A tryptophan, flanked in sequence by a tyrosine and an asparagine, sits at the end of a helix in the acyl carrier protein of Halobacillus. Its broad ring is a landmark of the surface targeted here by a nanobody (VHH).

Target sequence: MADVFDFDQFKSKKEMKKVTKENIVYEIFLSTVTYVQRHSVVYYDNPLEYITTDTSLYDLFKGDHTSFFTAFEELIQYWNIDIDLKETLPADQEFDRFSTIGDVCMFIERRVDGSNA

Starting nanobody: QVQLVESGGGLVQAGGSLRLSCAASGYTSGIRIMGWFRQAPGKEREGVAAMRLLSDTTLYADSVKGRFTISRDKGKNTVYLQMDSLKPEDTATYYCAASQVISGGRLYNHWGQGTQVTVSS

Predicted starting complex, target first:
Amino acid sequence: MADVFDFDQFKSKKEMKKVTKENIVYEIFLSTVTYVQRHSVVYYDNPLEYITTDTSLYDLFKGDHTSFFTAFEELIQYWNIDIDLKETLPADQEFDRFSTIGDVCMFIERRVDGSNA
Amino acid sequence: QVQLVESGGGLVQAGGSLRLSCAASGYTSGIRIMGWFRQAPGKEREGVAAMRLLSDTTLYADSVKGRFTISRDKGKNTVYLQMDSLKPEDTATYYCAASQVISGGRLYNHWGQGTQVTVSS
């Protein structure tokens, strides 16, 4: 995923949906990778070279549900998203609900892009 | 509530330097990007420099690249714009801006009041 960082982040609210989406999508990916790498078993010094939206969360965490839960909790706090974590990540189903980095990114994008703004 | 306060503007001769500061205060949790815009009379406001706080990734307008440097204090919501090799065309009101993720994942942009930079020939 290519970085999109430009001044259109500060466009008016009406224009934000057309232009800001690309800028926010990369930041969602960046933050997801950042918080996943803080807790995952598999670690890369330069994670943006190796991790893509198709990268398996199960493989990164070696099946450790607790570490993934912690990473997810920190990530949604970064985005100020208010959800029921136990309902969103039911025990023993965390990697079924979220298989890839991209699945987490889409969850966040829907709640940032589609919030009551 | 977030307040952005710019300082460091003034009058300087062409070729000179100025350092702008912007301090964010109030409820600053969730600020994700801080940056600088400028507007000259009769012109549209344009971006100058910005920084992602999560990664320290920087962005510069082509017209200032190599001459201006954005930086921040570690652990604070204060950003600086070091402006070197100033030209008369850099004359403008410079605004600090911040983008914050607030309750419910909503995005909100904050703007400072602006500080005048005047570059004389």
């Amino acid at each position: 995923m290519a970085d999109v960082f430009d001044f259109d982040q500060f466009k008016s609210k009406k224009e934000m949906k057309k232009v800001t989406k690309e800028n926010i999508v990369y930041e969602i990916f960046l933050s997801t990778v950042t918080y996943v790498q803080r807790h995952s078993v598999v670690y890369y010094d330069n994670p943006l070279e190796y991790i893509t939206t198709d990268t398996s969360l199960y493989d990164l965490f070696k099946g450790d549900h607790t570490s993934f839960f912690t990473a997810f909790e920190e990530l949604i706090q970064y985005w100020n998203i208010d959800i029921d974590l136990k309902e969103t990540l039911p025990a023993d189903q965390e990697f079924d609900r979220f298989s890839t980095i991209g699945d987490v990114c889409m969850f966040i994008e829907r709640r940032v892009d589609g919030s009551n703004a | 509530q977030v307040q952005l306060v710019e300082s460091g503007g003034g009058l300087v001769q062409a070729g000179g330097s100025l350092r702008l500061s912007c301090a964010a205060s109030g409820y600053t949790s969730g600020i994700r990007i801080m940056g600088w815009f400028r507007q000259a009379p009769g012109k549209e406001r344009e971006g100058v420099a910005a920084m992602r706080l999560l990664s320290d990734t920087t962005l510069y307008a082509d017209s200032v690249k190599g001459r201006f440097t954005i930086s921040r204090d570690k652990g604070k919501n204060t950003v600086y714009l070091q402006m070197d090799s100033l030209k008369p065309e850099d004359t403008a009101t410079y605004y600090c801006a911040a983008s914050q993720v607030i309750s419910g994942g909503r995005l909100y942009n904050h703007w400072g009041q602006g500080t005048q930079v005047t570059v004389s020939s």

Every structure and binding outcome below is a computer prediction, not a measurement. Residues are numbered sequentially along each chain, without an antibody numbering scheme. Each variant is made from, and compared with, the best design so far, called the working design.

What does L107Y do in CDR3, where the binder's leucine lies against target Met16, Ile24 and Val112? Predicted binding is far weaker, and no reliable pose emerges. This nonpolar patch may have trouble accommodating a longer, rigid ring with a polar tip.

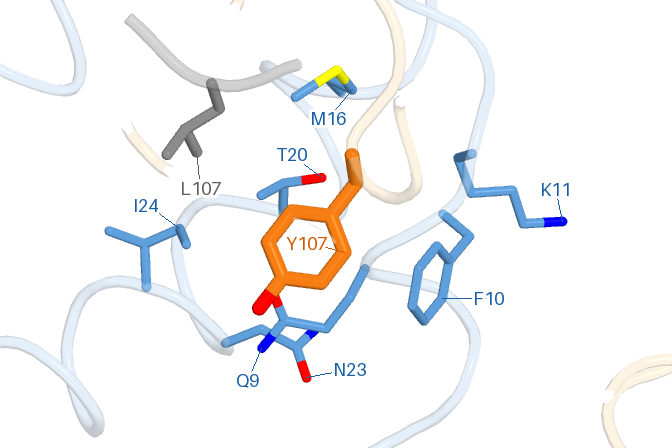
L107Y laid onto the earlier pose near target Met16, Thr20 and Ile24, with the old side chain gray, the new one orange and target residues blue. Dashes in these pictures mark polar contacts in a single prediction; a bond that most other predictions lack is treated as absent in the text.

How does A98R+G105L fare? In CDR3, Ala98 grazes target Phe10, while Gly105 hydrogen bonds to target Asn80, backbone to backbone. The variant is far inferior by the score and cannot be placed with confidence. Both mutations add bulk, so crowding is plausible, but this pair alone cannot show where.

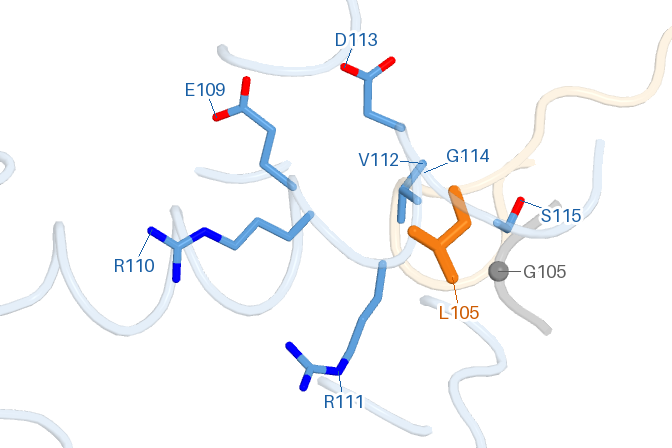
G105L laid onto the earlier pose near target Arg111, Val112 and Asp113.

What follows from S55W+S99F+R106H? Ser55 in CDR2 touches target Leu30; in CDR3, Ser99 meets target Phe10 and Arg106 brushes target Ser115 and Asn116. Much weaker predicted binding follows, with no dependable pose. Aromatic rings may not fit where the serines sit, though the three effects cannot be separated.

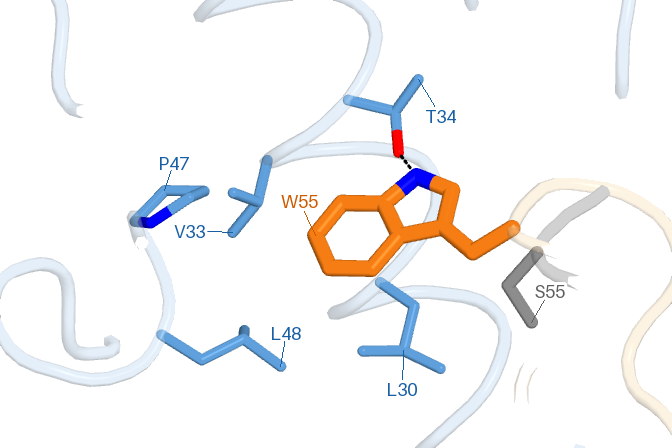
S55W with target Leu30, Thr34 and Leu48.

What happens with I33D+L59F? Ile33 in CDR1 rests against target Phe5, Gln9 and Phe10, and Leu59 in CDR2 against target Phe5, Asp6 and Phe7. By the score this variant is far inferior, and its placement is uncertain. Burying a carboxylate among phenylalanines would cost it its surrounding water, a likely penalty, although the larger residue at binder position 59 may contribute.

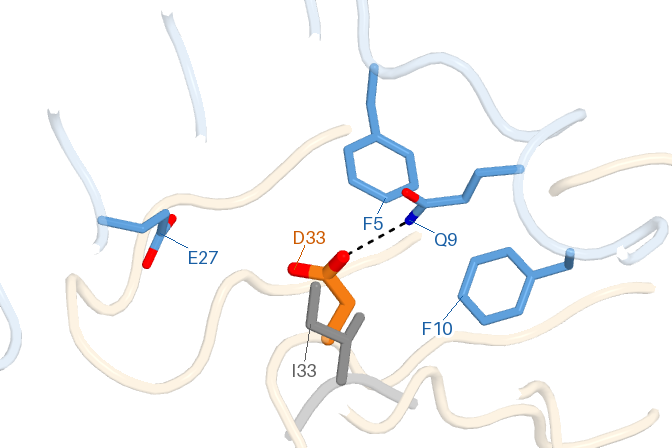
I33D with target Phe5, Gln9, Phe10 and Glu27.

What does G105L do alone, at the CDR3 glycine whose backbone bonds to target Asn80? Predicted binding is again much weaker, with no clear pose, so this mutation is enough to do the damage. Glycine allows close approach and unusual backbone angles, and the loop may need either.

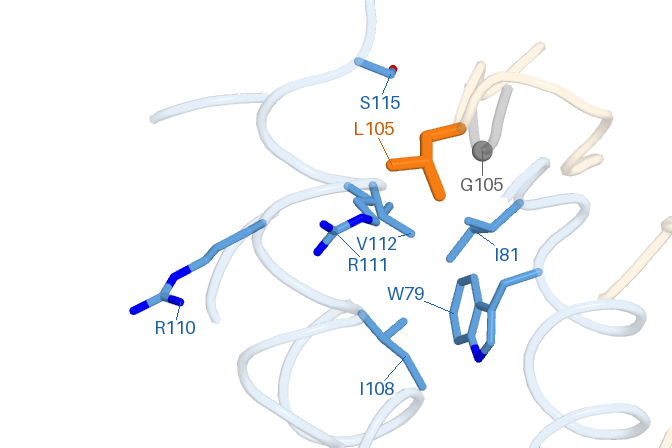
G105L laid onto the earlier pose near target Trp79, Arg111 and Val112.

How does the binder respond to A50M+A97L? Ala50 in CDR2 only just reaches target Phe5 and Phe7, while Ala97 in CDR3 contacts target Phe10. The result is far inferior by the score, without a trustworthy pose. Both alanines lie at the bases of their loops, where larger side chains could disturb the nanobody's own packing as well as the interface.

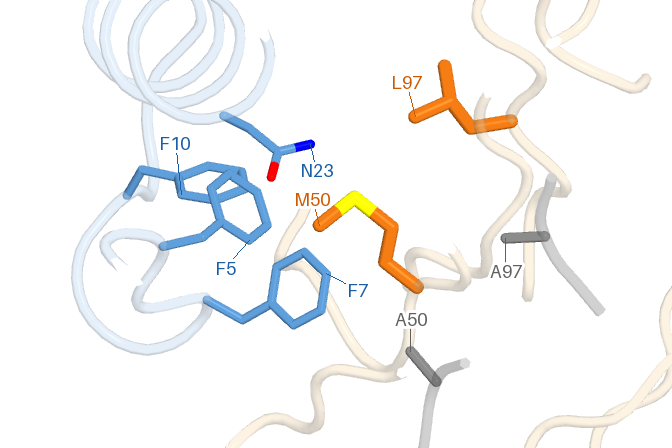
A50M+A97L with target Phe5, Phe7, Phe10 and Asn23.

And N109F, at a CDR3 asparagine that leans on target Phe10? Binding is predicted to be far weaker, and the complex has no reliable arrangement. Neighboring aromatic rings often pack well together, so the contacts do not explain this loss.

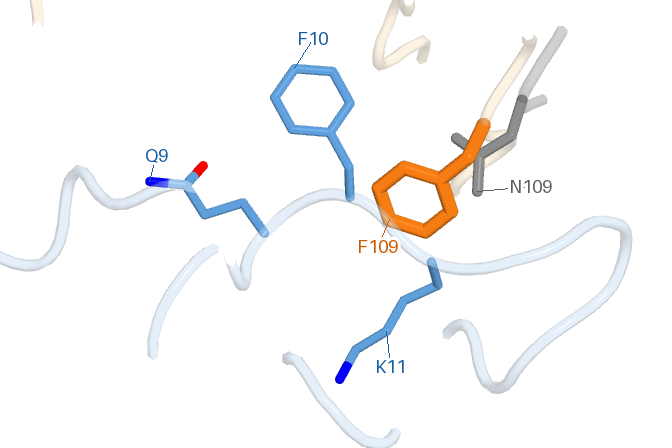
N109F with target Gln9, Phe10 and Lys11.

What comes of R52L+V101I? Arg52 in CDR2 forms a salt bridge with target Asp3, hydrogen bonds to the backbone of target Val4 and lies against target Phe5 and Tyr26. Val101 in CDR3 touches target Trp79. The pair proves far inferior by the score, leaving the pose unresolved. Leucine cannot replace arginine's polar bonds and may offer too little in exchange, or isoleucine may crowd the tryptophan.

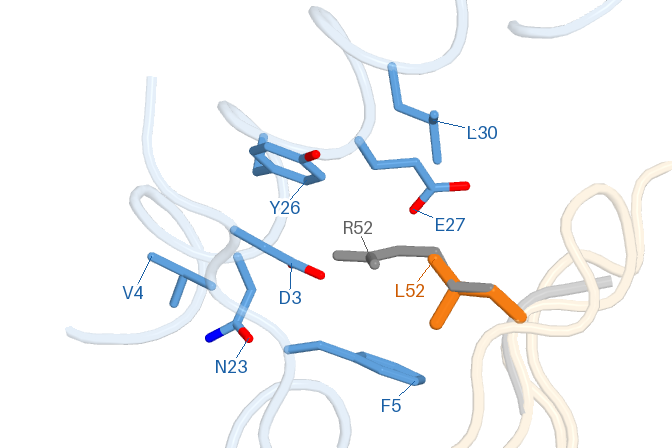
R52L laid onto the earlier pose near target Asp3, Val4, Phe5 and Tyr26.

What is the effect of Y108E, at a CDR3 tyrosine with no lasting target contact? Predicted binding is weaker, so the starting nanobody remains the working design. The glutamate grazes target Met1 in a shifted pose. Binder Ala50 settles against target Phe5, but binder Arg32 stops packing against target Glu27, and binder Arg52 loses its bonds to target Asp3 and Val4. The effect appears indirect, perhaps through loop shape or charge.

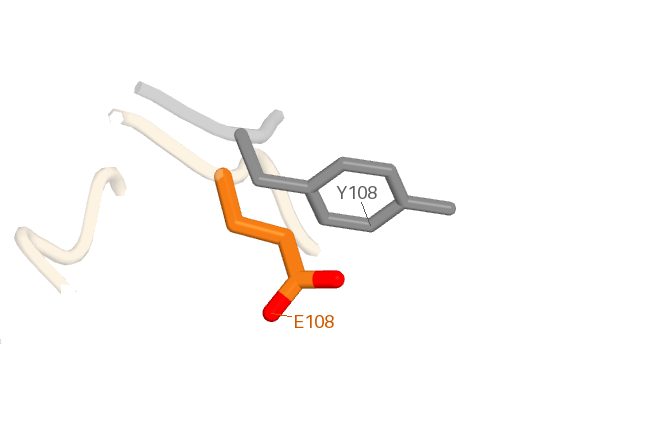
Y108E, with no target residue close enough to be drawn.

How does R52Y compare, given that this CDR2 arginine bonds to target Asp3 and Val4 and contacts target Phe5 and Tyr26? Predicted binding is stronger, and the variant becomes the working design. The pose shifts, with the tyrosine hydrogen bonding to target Asn23 and lying across target Tyr26, Glu27 and Leu30. Binder Arg32 gives up target Gln9 and its salt bridge with target Glu27, instead resting on target Tyr78 and bonding to its backbone. Binder Ile33 gains contact with target Asn23. A flat ring probably covers this helix face well enough to outweigh the lost salt bridges, something the smaller leucine may have been unable to do.

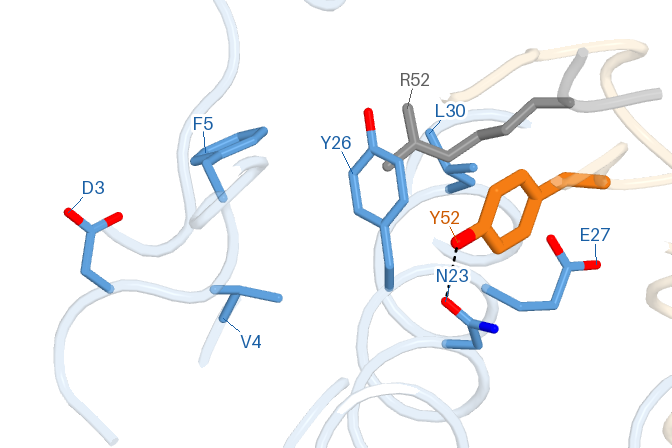
R52Y with target Asp3, Asn23, Tyr26, Glu27 and Leu30.

Where does R32Q+N109L lead? Arg32 in CDR1 now engages target Tyr78, and Asn109 in CDR3 lightly touches target Thr20. The variant is superior by the score, and both mutations join R52Y in the working design. The glutamine nestles among target Glu27, Tyr78 and Trp79, the leucine contacts target Thr20 and Ala117, and binder Tyr52 gains a hydrogen bond to the backbone of target Asn23. A shorter, neutral side chain may fit better beside the aromatic pair, while leucine supplies nonpolar surface without the rigid ring tried earlier. Neither can be credited alone.

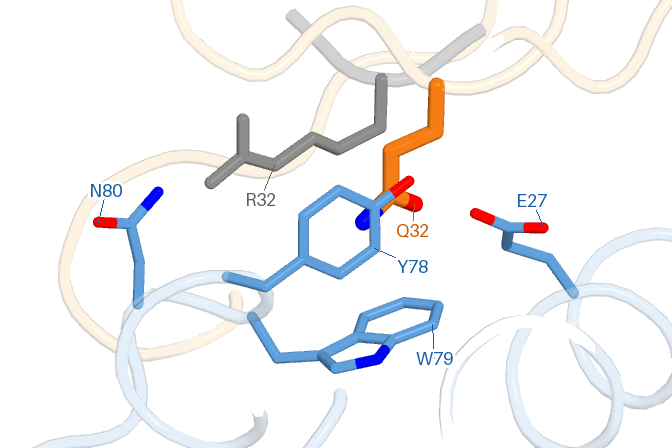
R32Q with target Glu27, Tyr78, Trp79 and Asn80.

What about G104R, where the CDR3 glycine shares a backbone hydrogen bond with target Asn80? Predicted binding becomes far weaker, and no convincing pose is found. As with its neighbor, a large side chain probably obstructs the close backbone approach or changes the turn.

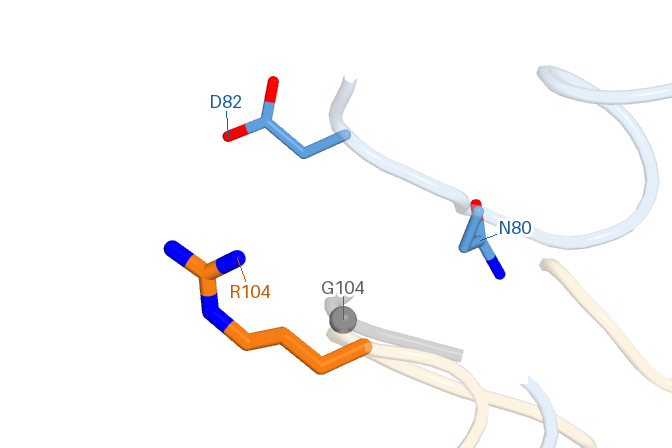
G104R with target Asn80 and Asp82.

What does Y52F+T57V+S99N bring? In CDR2, Tyr52 bonds to the backbone of target Asn23 and covers that residue along with target Tyr26, Glu27 and Leu30, while Thr57 touches target Leu30. Ser99 in CDR3 skims target Ile24. Stronger predicted binding results, and all three mutations are carried forward. The phenylalanine keeps the ring's packing partners, the valine stays on target Leu30, and the asparagine makes fuller contact with target Ile24. Binder Leu107 also gains contact with target Val112 and Asp113, plus a backbone hydrogen bond with target Ala117. The tyrosine hydroxyl thus seems dispensable in this combination. Less polar groups may suit the area around target Leu30, but the individual contributions are unknown.

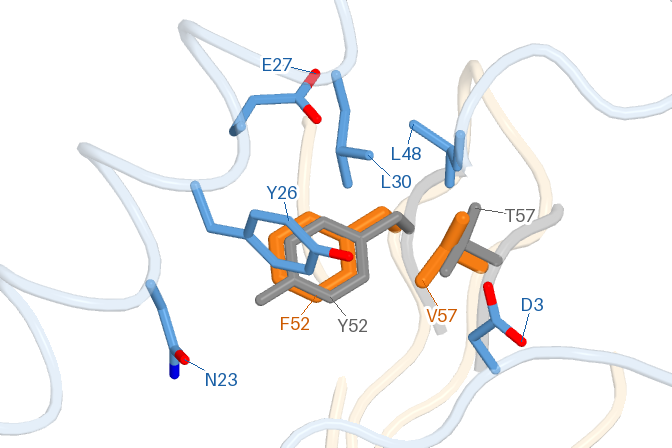
Y52F+T57V with target Asn23, Tyr26, Glu27 and Leu30.

How does S55R+G105S turn out? Ser55 in CDR2 brushes target Leu30 and Thr34, and Gly105 in CDR3 now pairs with the backbones of target Asn80 and Asp113. It is far inferior by the score, with no settled pose. Even serine may be too much at this glycine, consistent with G105L, although the arginine could also be responsible.

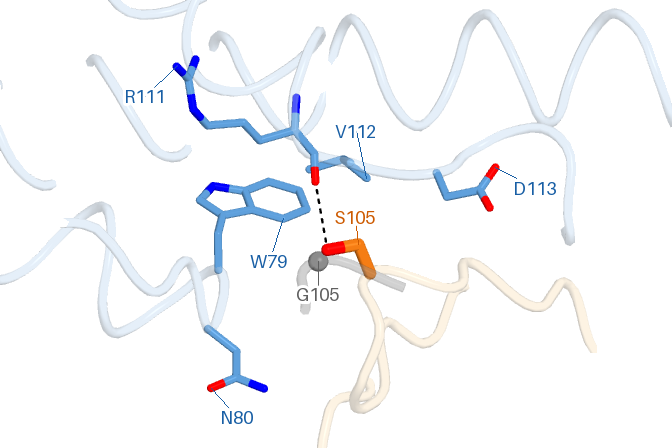
G105S with target Trp79, Asn80, Val112 and Asp113.

What changes with V101F+R106K in CDR3? Val101 rests on target Trp79, and Arg106 has glancing contact with target Asp113 and Asn116. Predicted binding is much weaker. The phenylalanine reaches target Trp79 and Val112, the lysine finds no regular partner, and the pose shifts. Binder Asn99 leaves target Ile24, binder Gly105 loses its bond to target Asn80, and binder Leu107 leaves target Val112. In the framework, Phe37 gains target Phe10, but Glu46 comes near the likewise negative target Asp8. The larger ring may wedge CDR3 out of place, though it is not tested alone.

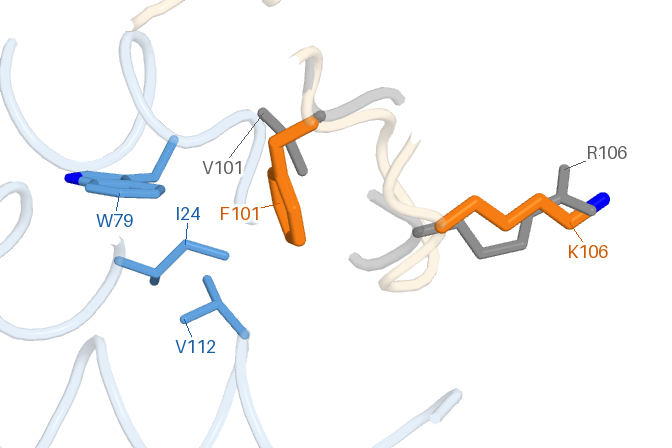
V101F+R106K with target Ile24, Trp79 and Val112, the old binder laid onto the new pose.

What does L54N do in CDR2, where leucine sits among target Ser31, Thr34, Tyr35 and Tyr78? By the score the variant is far inferior, and it lacks a reliable pose. Asparagine is similar in shape but polar, which suggests that this pocket favors a hydrophobic occupant against its rings.

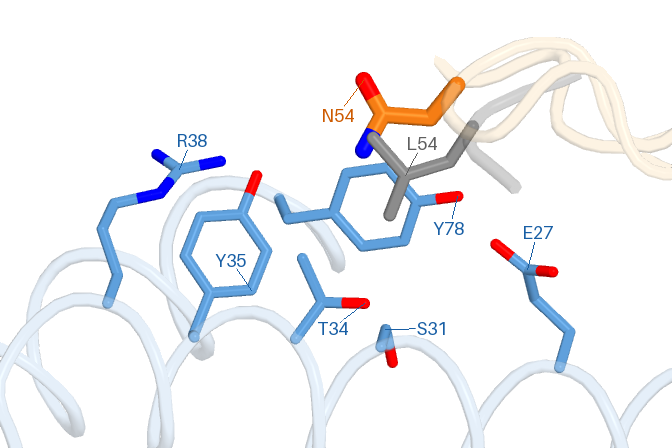
L54N with target Ser31, Thr34, Tyr35 and Tyr78.

How does S55F+L107F+L109K perform? Ser55 in CDR2 grazes target Leu30 and Thr34. In CDR3, Leu107 contacts target Ile24, Trp79 and Val112 through Gly114, with backbone bonds to target Asp113 and Ala117, while Leu109 touches target Ala117. Binding is predicted to be far weaker, with the placement uncertain. A ring at binder position 107 may fit poorly, echoing L107Y, but the other mutations add bulk and charge that could matter too.

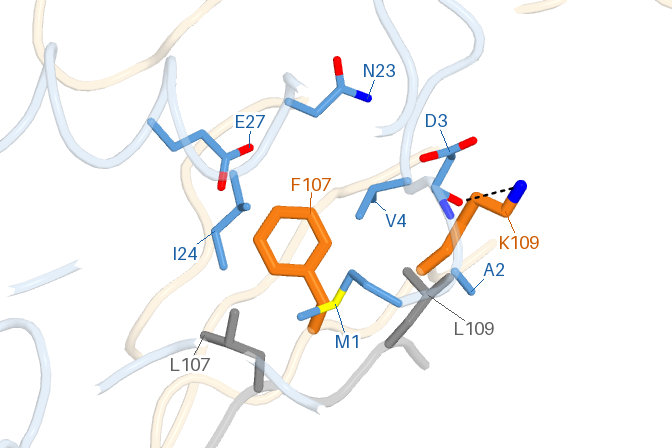
L107F+L109K with target Met1, Val4, Asn23, Ile24 and Glu27.

What results from Q32W+R106L+L107H? Gln32 in CDR1 meets target Glu27, Tyr78 and Trp79. In CDR3, Arg106 skims target Asp113 and Asn116, and Leu107 lies between target Ile24, Trp79 and the target's C-terminal tail. The combination is far inferior by the score. In a shifted pose, the new tryptophan touches target Ile24 and Trp79, the new leucine has no consistent contact, and the histidine meets target Val4 and bonds to the backbone of target Val112. Binder Ile33, Phe37 and Ala97 gain target Phe5, while binder Ile33, Phe37 and Asn99 lose target Asn23, Met16 and Ile24, respectively. The new rings may be incompatible with the previous fit.

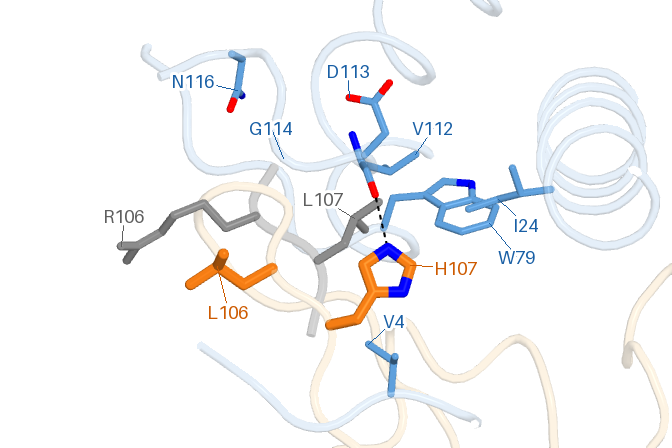
R106L+L107H with target Val4, Ile24, Trp79 and Val112.

And how does T58A+R106N fare? Thr58 in CDR2 has no persistent target contact, and Arg106 in CDR3 lightly touches target Asp113 and Asn116. Predicted binding is far weaker, with no dependable pose. These sparse contacts do not explain the loss; an effect on loop shape or overall charge is possible.

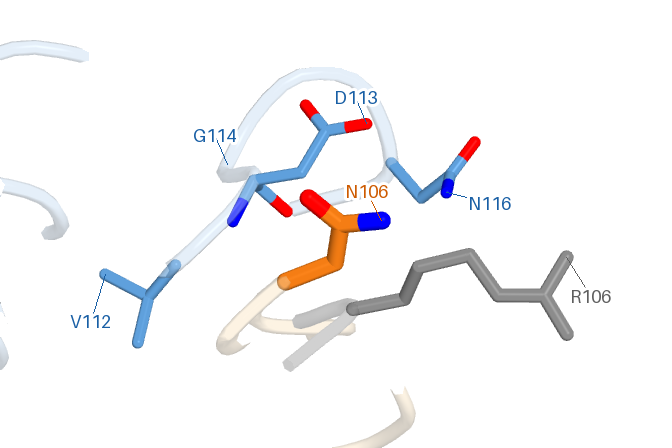
R106N laid onto the earlier pose near target Val112, Asp113, Gly114 and Asn116.

The best design overall carries R32Q+R52F+T57V+S99N+N109L. Its predicted binding is far stronger than that of the starting nanobody, and its interface is modelled with confidence.

Final sequence: QVQLVESGGGLVQAGGSLRLSCAASGYTSGIQIMGWFRQAPGKEREGVAAMFLLSDVTLYADSVKGRFTISRDKGKNTVYLQMDSLKPEDTATYYCAANQVISGGRLYLHWGQGTQVTVSS

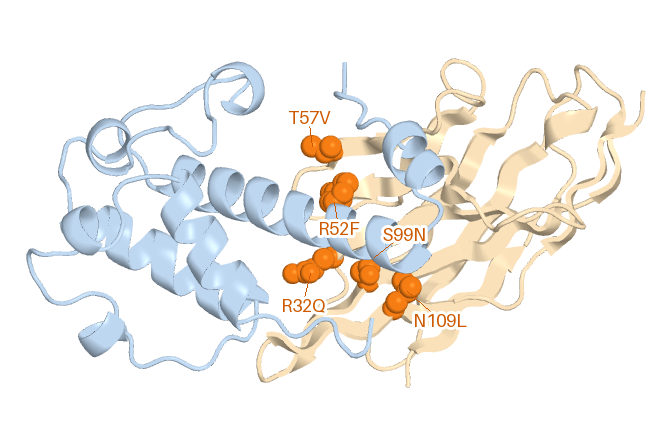
The whole final complex, with the target pale blue, the binder pale orange and side chains that differ from the start as orange spheres.

The predictions favor a binder that covers the target helix from Asn23 to Tyr35 with mostly nonpolar side chains. On the binder, that means an aromatic ring at position 52, leucine at 54 against target Tyr35 and Tyr78, and support from Ile33, Val57 and Leu59, with framework Phe37 on target Met16. Neutral amides at binder positions 32 and 99, beside target Trp79 and Ile24 respectively, and leucine at 109 also belong to the favored design, although these, like Val57, are supported only in combination.

Around target Trp79, Asn80 and the C-terminal tail, the predictions favor a close-fitting CDR3, with valine at 101, glycines at 104 and 105 for backbone hydrogen bonds, and leucine at 107. They argue against large side chains in place of those glycines, rings at binder position 107, a polar residue at 54 and glutamate at 108. Enlarging binder Ser55 or Val101, or replacing binder Arg106, also calls for caution: every variant that does so has far weaker predicted binding, though always alongside other mutations.